Designing an antibody Fv against a Corynebacterium PepSY domain-containing protein

The target, a PepSY domain-containing protein from Corynebacterium: METVTETATATDTDAGDAEGSDMLSGDEAFEKALAHAGVDARAVTEKEVDYDDGDDGKGPHWEIEFKANGQEHELDVDAASGAVTQHEVD

The starting Fv, with its heavy chain (HC) and light chain (LC) each numbered sequentially: VH: EVQLVQSGAEVKKPGESLKISCKGSGYTFTDSLIGWVRQMPGKGLEWMGMIDPGKSKTKYSPSFQGQVTISADKSITTAYLQWSSLKASDTAMYYCARKDKRENNKGLDPWGQGTLVTVSS VL: DIVMTQTPLSSPVTLGQPASISCRSSQSLSFAPGQSSLSWLQQRPGQPPRLLIYKASNRASGVPDRFSGSGAGTDFTLKISRVEAEDVGVYYCMQNMYRPTTFGGGTKVEIK

In silico complex, binder last:
Amino acid sequence: METVTETATATDTDAGDAEGSDMLSGDEAFEKALAHAGVDARAVTEKEVDYDDGDDGKGPHWEIEFKANGQEHELDVDAASGAVTQHEVD
Amino acid sequence: EVQLVQSGAEVKKPGESLKISCKGSGYTFTDSLIGWVRQMPGKGLEWMGMIDPGKSKTKYSPSFQGQVTISADKSITTAYLQWSSLKASDTAMYYCARKDKRENNKGLDPWGQGTLVTVSS
Amino acid sequence: DIVMTQTPLSSPVTLGQPASISCRSSQSLSFAPGQSSLSWLQQRPGQPPRLLIYKASNRASGVPDRFSGSGAGTDFTLKISRVEAEDVGVYYCMQNMYRPTTFGGGTKVEIK
């Protein structure tokens, strides 16, 4: 499996438009992660979701792991804006 | 054959330290996560946390964060669970279990045979 | 944390008759259309847990075909078509899609 690491900037504004909502759910964050990775939901063979309340200074975010097309993806998705702030591919 | 072999039963007193082990064989150690599960006498299963030995990355269940240390030594394909100061309430059976990062979404397989830890005055 | 609720707590079954165990999760375990991340474990008396079923319906290697899993989303079922003496034990459902991993409370299967 090829390992590719991508670190996204934390200020991507296209993910911050959740109407009236406090925070994205884990499922909503997963949808953002798939869109960022360009992966169809039907290709997913494993999903793991972890919420981080922001004690590391990044603010509240979702840690998303999934497998698709023989690759493992790991992403951080900001829980308020939905911006992808880190993307690693193995 | 993929196996996880755990260290033997322990009888300890409160306040003593302990490090138990889980040795993996039959697979590439860094291709899997190793999780630790507690089963108190007569009770169900409780997730304690896991380690990715390839990345030296550990995640703990909130209930066990700060209560135990999970670690691994890749050179001998072994994961560890450690207490700095045991309590009587730590008396339980402890299992390790493998989650294979390379295979699609198999659960925890295999499991170790268990290590009984008894902590009493 | 995801709560996994199993019913019944105890399932006494006549040898050779079917058994059915239910598991409900507090959130959907769907990871893809028609695919759910739900495992079943068997723990025979005095033994470690053993993986029986993964992804709701796939039998692990070496698991007899009398064991079958079904369900999706939040509601799952483990069935044993004809209970044998060796099937005595406690059965757990498990999810590891949302951290931390959580287990059901267990269902004891016994011969009556």
């Amino acid at each position: 499996m090829e390992t590719v690491t991508e670190t996204a900037t934390a200020t991507d504004t296209d993910a911050g438009d959740a109407e009236g909502s406090d925070m994205l759910s884990g499922d909503e964050a997963f949808e953002k992660a798939l869109a960022h990775a360009g992966v169809d939901a039907r290709a997913v063979t494993e999903k793991e979701v972890d919420y981080d309340d922001g004690d590391d200074g990044k603010g509240p975010h979702w840690e998303i792991e999934f497998k698709a097309n023989g690759q493992e993806h790991e992403l951080d998705v900001d829980a308020a804006s939905g911006a992808v702030t880190q993307h690693e591919v193995d | 054959e993929v196996q996880l072999v755990q260290s033997g039963a322990e009888v300890k007193k409160p306040g003593e330290s302990l490090k138990i082990s889980c040795k993996g064989s039959g697979y590439t150690f860094t291709d899997s996560l190793i999780g630790w599960v507690r089963q108190m006498p007569g009770k169900g299963l409780e997730w304690m946390g896991m380690i990715d030995p390839g990345k030296s990355k550990t995640k703990y269940s909130p209930s066990f964060q700060g209560q135990v240390t999970i670690s691994a030594d890749k050179s001998i394909t072994t994961a560890y669970l450690q207490w700095s100061s045991l309590k009587a309430s730590d008396t339980a059976m402890y299992y390790c279990a493998r989650k294979d990062k390379r295979e699609n979404n198999k659960g925890l397989d295999p499991w170790g045979q268990g290590t009984l830890v008894t902590v009493s005055s | 944390d995801i709560v996994m609720t199993q019913t019944p707590l105890s399932s006494p079954v006549t040898l050779g008759q079917p058994a059915s165990i239910s598991c409900r999760s507090s959130q959907s375990l769907s990871f893809a259309p028609g695919q759910s991340s739900l495992s079943w474990l068997q723990q025979r008396p005095g033994q470690p847990p053993r993986l029986l079923i993964y992804k709701a319906s796939n039998r692990a290697s070496g698991v007899p075909d009398r064991f079958s899993g079904s369900g999706a989303g939040t509601d799952f079922t483990l069935k044993i078509s004809r209970v044998e003496a060796e099937d005595v034990g406690v059965y757990y459902c498990m999810q590891n899609m949302y951290r931390p991993t959580t287990f059901g409370g267990g269902t004891k299967v016994e011969i009556k």

Every structure and outcome here is a computed prediction, and none has been confirmed by experiment.

Round 1. Problem: LC K55, in CDR-L2, hydrogen bonds to the backbone of target T45. What does the replacement LC K55G do? Solution: Predicted affinity increases, and the replacement is carried forward. Glycine makes no steady target contact. Elsewhere, HC N105 trades packing against target E46 for a backbone hydrogen bond, while HC K99 loses its salt bridge to target E48 and sits near the like-charged target K67. These mixed changes do not explain the gain.

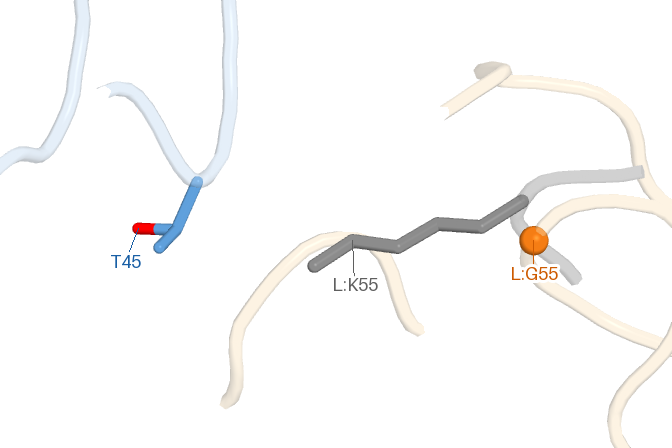
LC K55G beside target T45, with the old side chain in gray, the new one in orange and target residues in blue. Throughout, dashed lines are the polar contacts of just the one model drawn; the text follows the consensus of the predictions, so the two can differ.

Round 2. Problem: In CDR-H3, HC K101 and HC E103 each make a backbone hydrogen bond to target K67. How does HC K101F/E103I fare? Solution: Predicted affinity decreases. HC F101 keeps its bond, but HC I103 loses its own and only grazes target E46. HC K99 regains target E48 and moves clear of target K67, evidently without making up the loss. This round cannot separate the two replacements.

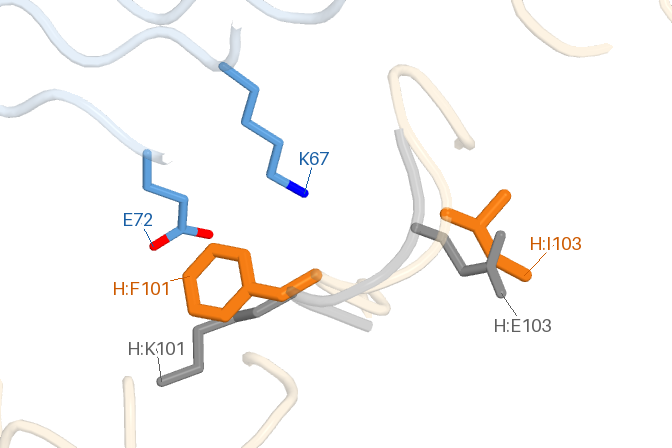
HC K101F/E103I with target K67 and E72.

Round 3. Problem: LC M97, in CDR-L3, rests against target K47 and pairs backbone to backbone with target V49. What follows from LC M97L? Solution: There is a large decrease in predicted affinity, and no reliable binding pose emerges. Leucine is also hydrophobic, but its shorter, branched shape may fit this target strand less well than flexible methionine.

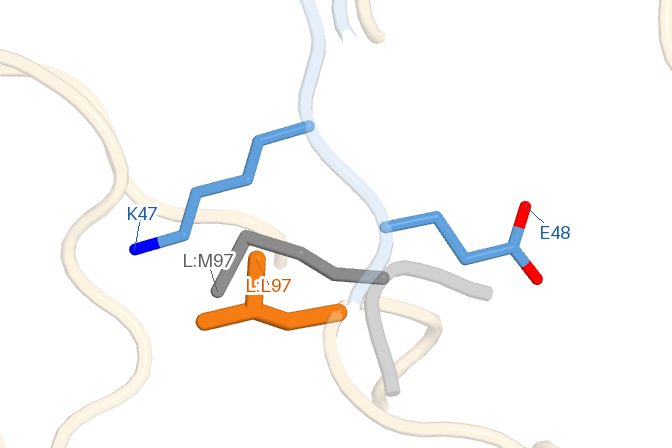
LC M97L with target K47 and E48.

Round 4. Problem: HC E103 reaches target K67 through a backbone hydrogen bond. What does HC E103I do alone? Solution: It decreases predicted affinity. Again the bond gives way to a faint contact with target E46, so this replacement could account for the loss in round 2. Since the bond involves the backbone, isoleucine may act by altering the loop's shape.

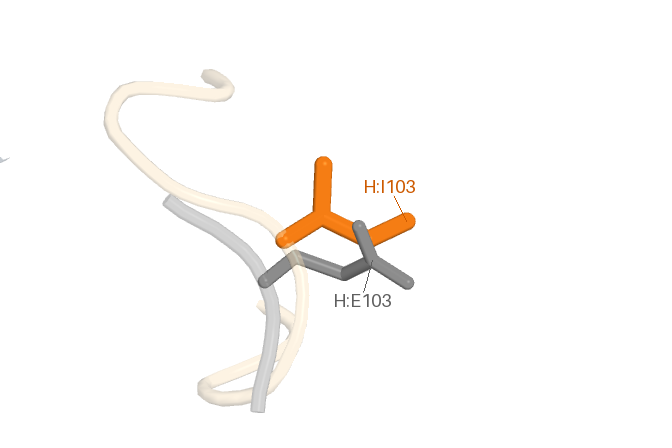
HC E103I, with no target residue near enough to draw.

Round 5. Problem: HC L33, in CDR-H1, has no lasting target contact, while LC M97 lies along target K47 and V49. What happens with HC L33Y/LC M97L? Solution: Predicted affinity decreases sharply, and the Fv cannot be placed with confidence. LC M97L did the same alone, so the tyrosine offers no evident rescue, and its own effect remains unknown.

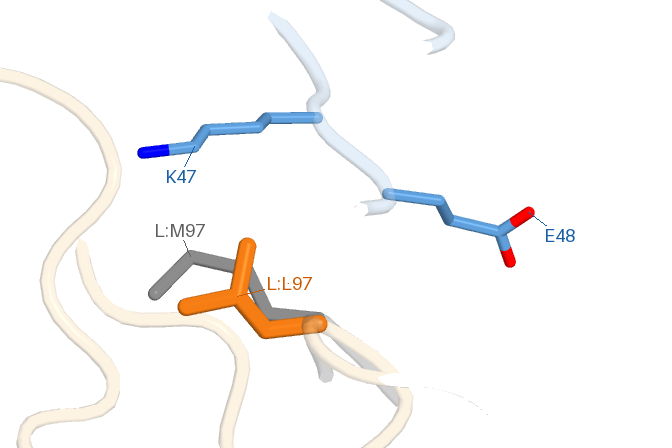
The LC M97L replacement beside target K47 and E48.

Round 6. Problem: HC N104, in CDR-H3, hydrogen bonds to and leans on target T45. LC Y98, in CDR-L3, hydrogen bonds to target D27 and covers target V49. How does HC N104T/LC Y98W compare with the best design so far? Solution: Predicted affinity decreases greatly, leaving the pose uncertain. Threonine has less reach than asparagine, and tryptophan is bulkier than tyrosine and lacks its hydroxyl. Either change could be responsible.

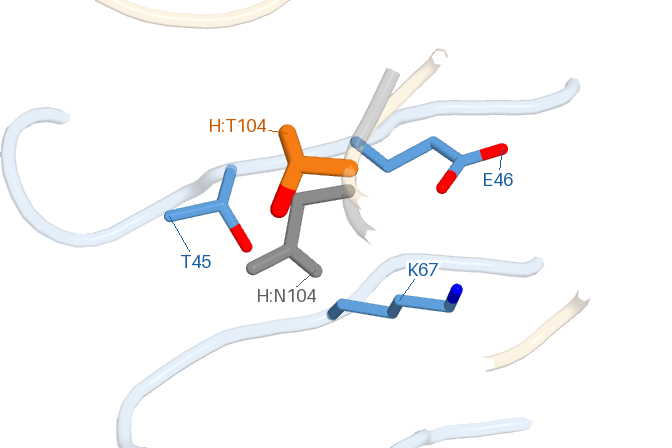
HC N104T, overlaid on the earlier design's pose, with target T45, E46 and K67.

Round 7. Problem: HC K99, in CDR-H3, forms a salt bridge with target E46 and lies near target K67. LC N96, in CDR-L3, just brushes target K47 and E48. What comes of HC K99Y/LC N96Y? Solution: The result is a large decrease in predicted affinity, with no dependable pose. Removing a positive charge and adding aromatic bulk beside the target's glutamates may both hurt, though neither replacement is isolated.

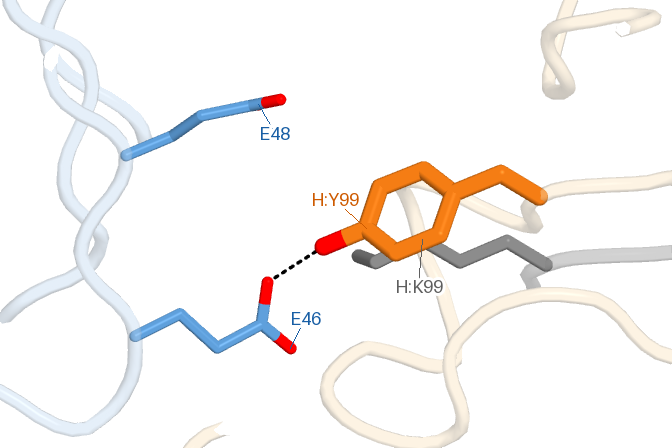
HC K99Y with target E46 and E48.

Round 8. Problem: HC K59, in CDR-H2, forms salt bridges with target D50 and E63, as HC K99 does with target E46. What is the effect of HC K59R/K99R? Solution: Predicted affinity decreases steeply, and the modelled complex becomes unreliable. Charge is preserved, which suggests that at least one site cannot accommodate arginine's longer reach and broader tip.

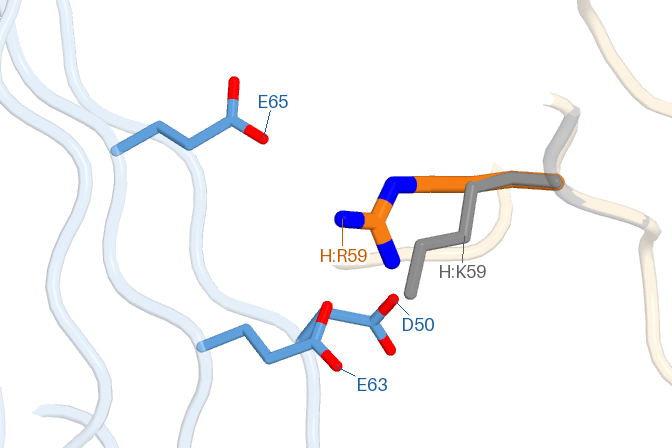
HC K59R, overlaid on the earlier design's pose, with target D50, E63 and E65.

Round 9. Problem: HC K106, in CDR-H3, makes no consistent contact with the target. What does the charge reversal HC K106D do? Solution: Predicted affinity decreases. Aspartate finds no steady partner either. HC K57 gains a salt bridge to target E74, while HC N105 loses its backbone hydrogen bond to target E46. The cost may be indirect, through loop shape or added negative charge near an acidic surface.

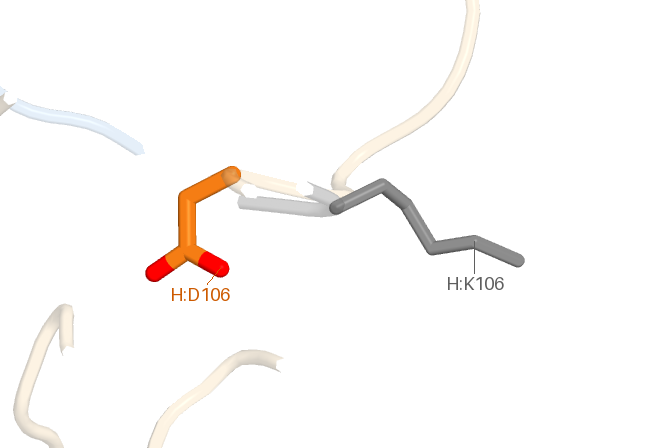
HC K106D, with the old binder overlaid on the new pose and no target residue near enough to draw.

Round 10. Problem: HC K59 pairs with target D50 and E63, and LC M97 meets target K47 and V49. How does HC K59R/LC M97L fare? Solution: A large decrease in predicted affinity follows, without a trustworthy pose. LC M97L alone is enough to produce this, so the round says little about arginine at HC 59.

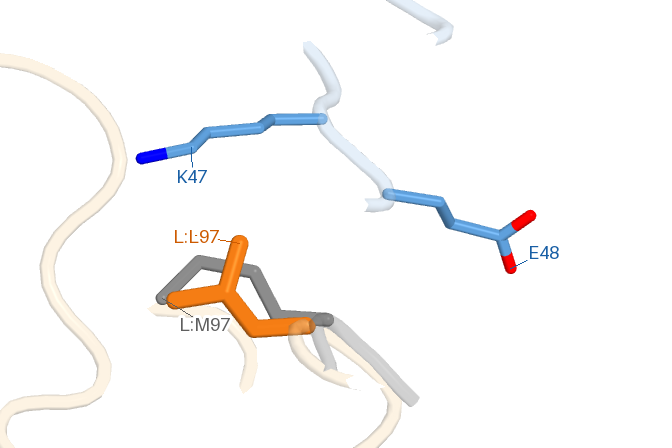
LC M97L shown against target K47 and E48.

Round 11. Problem: HC N105 makes a backbone hydrogen bond to target E46. LC R99, in CDR-L3, forms salt bridges with target E48, D50 and E65, and pairs with the backbone of target V49. What does HC N105S/LC R99K do? Solution: It decreases predicted affinity. Serine keeps the existing bond and adds one to the backbone of target T45, and HC K99 regains target E48. LC K99 retains the backbone pairing but loses the salt bridges to target D50 and E65. That loss is a plausible cause, since arginine spans neighboring carboxylates more readily than lysine, but the serine may also contribute.

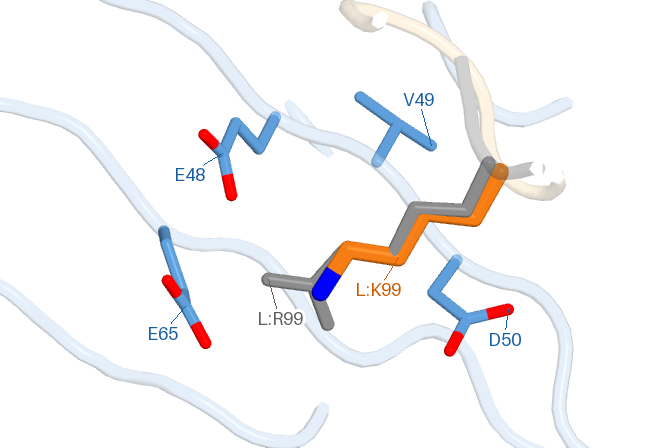
LC R99K with target E48, V49, D50 and E65.

Round 12. Problem: HC K106 has no steady partner, and LC N96 only skims target K47 and E48. What happens with HC K106D/LC N96K? Solution: Predicted affinity increases, and both replacements join LC K55G in the best design so far. LC K96 forms a salt bridge with target E48, and HC D106 lightly touches target E46. The contacts of HC K57 and HC N105 shift as in round 9. Because HC K106D alone was unfavorable, the new lysine probably drives the gain, although the pair may act together.

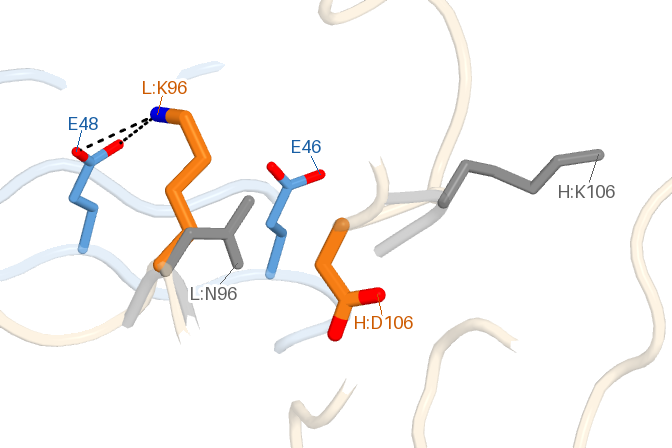
HC K106D/LC N96K with target E46 and E48.

Round 13. Problem: LC Q35, in CDR-L1, makes only glancing contact with target V44. What follows from LC Q35Y? Solution: Predicted affinity decreases sharply, and no convincing pose remains. So faint an original contact does not explain the loss, but a rigid ring might crowd the target or distort the loop.

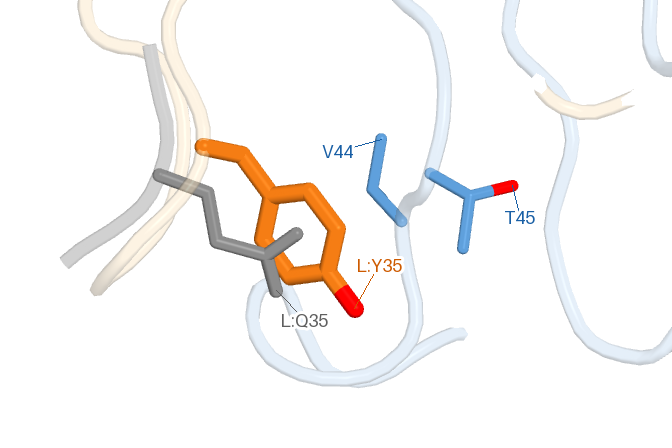
LC Q35Y with target V44 and T45.

Round 14. Problem: LC Y98 hydrogen bonds to target D27 and lies against both it and target V49. How does LC Y98R fare? Solution: The decrease in predicted affinity is large, and the Fv's placement is uncertain. Arginine could in principle pair with the aspartate, but this site seems to prefer a ring against the valine with a hydroxyl at its tip.

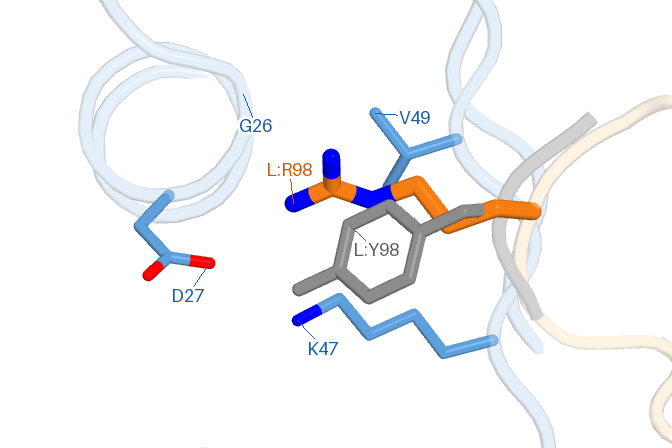
LC Y98R with target G26, D27, K47 and V49.

Round 15. Problem: Neither LC Q27, in CDR-L1, nor LC G55 touches the target consistently. What does LC Q27M/G55K do? Solution: It increases predicted affinity, and both replacements are kept, reversing round 1. Lysine again hydrogen bonds to the backbone of target T45, while methionine makes no steady contact. HC E103 loses its bond to target K67, and HC N104 lets go of target T45. Since removing this lysine helped earlier, the restored bond cannot simply take the credit. The methionine or the changes from round 12 may matter.

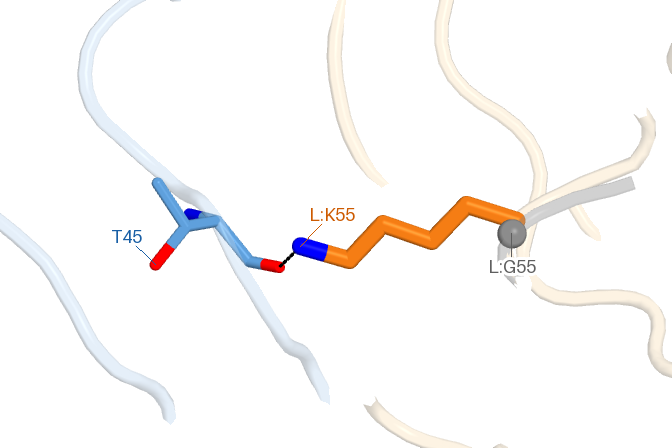
LC G55K with target T45.

Round 16. Problem: HC K55, in CDR-H2, forms salt bridges with target E74 and D90. What is the effect of HC K55H? Solution: Predicted affinity is essentially unchanged, and lysine stays. Histidine gives up the salt bridges and hydrogen bonds to target D90, suggesting that a polar contact can serve here without a full charge.

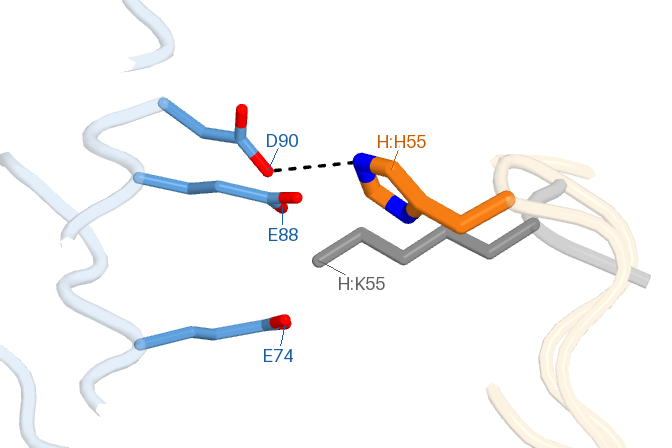
HC K55H with target E74, E88 and D90.

Round 17. Problem: HC G107, in CDR-H3, has no stable target contact, while LC M97 sits against target K47 and pairs with the backbone of target V49. What comes of HC G107D/LC M97L? Solution: Predicted affinity decreases. This time the pose holds, with leucine keeping methionine's contacts and aspartate making none, so the contacts do not explain the loss. The changes adopted since round 10 may cushion a poorer fit by leucine, but the aspartate's role is unresolved.

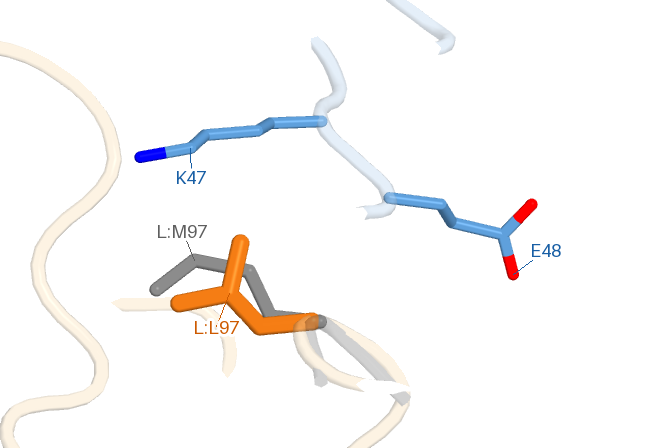
LC M97L next to target K47 and E48.

Round 18. Problem: LC F31, in CDR-L1, nestles against target V44, T45 and K47. LC R99 now forms salt bridges with target E48, D50, E63 and E65, alongside its backbone bond to target V49. How does LC F31Y/R99Y fare? Solution: Predicted affinity decreases greatly. LC Y31 preserves the packing. LC Y99 keeps the backbone bond and still touches target D50, but all the arginine's salt bridges vanish. New packing of HC K59 against target D50 and a restored bond from HC E103 to target K67 do not compensate. The lost charge is the likelier cause, though neither replacement is tested alone.

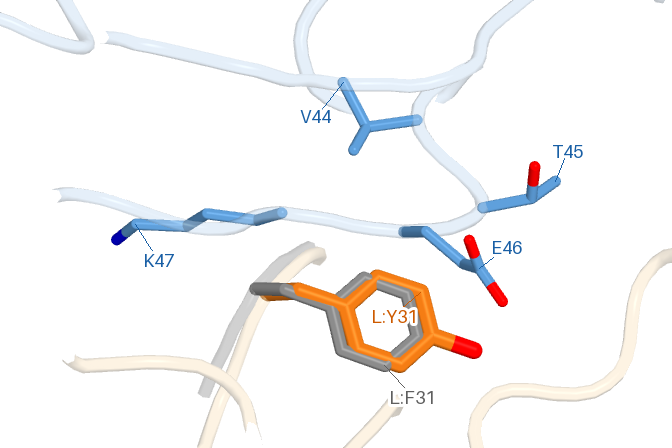
LC F31Y with target V44, T45, E46 and K47.

The best design overall comes from round 15 and differs from the start by HC K106D/LC Q27M/LC N96K. Its predicted affinity is far higher than the starting Fv's, and its interface is modelled with confidence.

Its sequence: VH: EVQLVQSGAEVKKPGESLKISCKGSGYTFTDSLIGWVRQMPGKGLEWMGMIDPGKSKTKYSPSFQGQVTISADKSITTAYLQWSSLKASDTAMYYCARKDKRENNDGLDPWGQGTLVTVSS VL: DIVMTQTPLSSPVTLGQPASISCRSSMSLSFAPGQSSLSWLQQRPGQPPRLLIYKASNRASGVPDRFSGSGAGTDFTLKISRVEAEDVGVYYCMQKMYRPTTFGGGTKVEIK

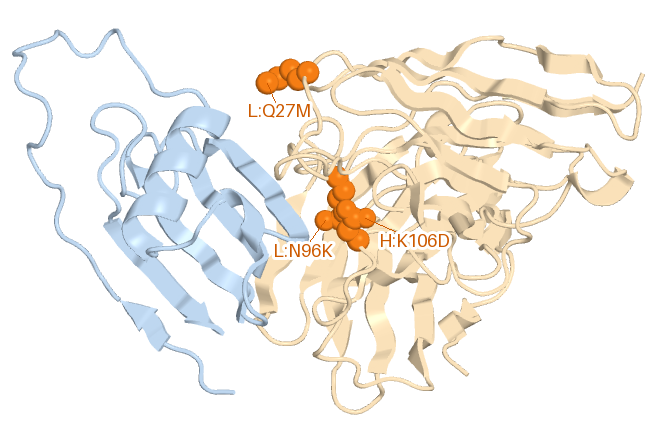
The whole final complex, with the target in pale blue, the binder in pale orange and side chains that differ from the start as orange spheres.

The predictions favor a binder that lays CDR-L3 along the target strand around V49 and meets the surrounding acidic residues with well-placed positive charges. That means arginine at LC 99 for target E48, D50, E63 and E65, lysine at LC 96 for target E48, lysine at HC 59 for target D50 and E63, and lysine at HC 99 for target E46. The evidence for these choices comes from modelled contacts and paired replacements.

Around the charges, the favored packing comes from flexible methionine at LC 97 against target K47, tyrosine at LC 98 between target D27 and V49, and an aromatic ring at LC 31 over target V44, T45 and K47. HC 55 accepts lysine or histidine, while the preference at LC 55 is unsettled.

The predictions argue against leucine at LC 97, arginine at LC 98, tyrosine at LC 35, isoleucine at HC 103, and trading the central positive charges for rings. Even variants that exchange lysine and arginine lose predicted affinity, so this target appears to want a particular side-chain shape as well as a complementary charge.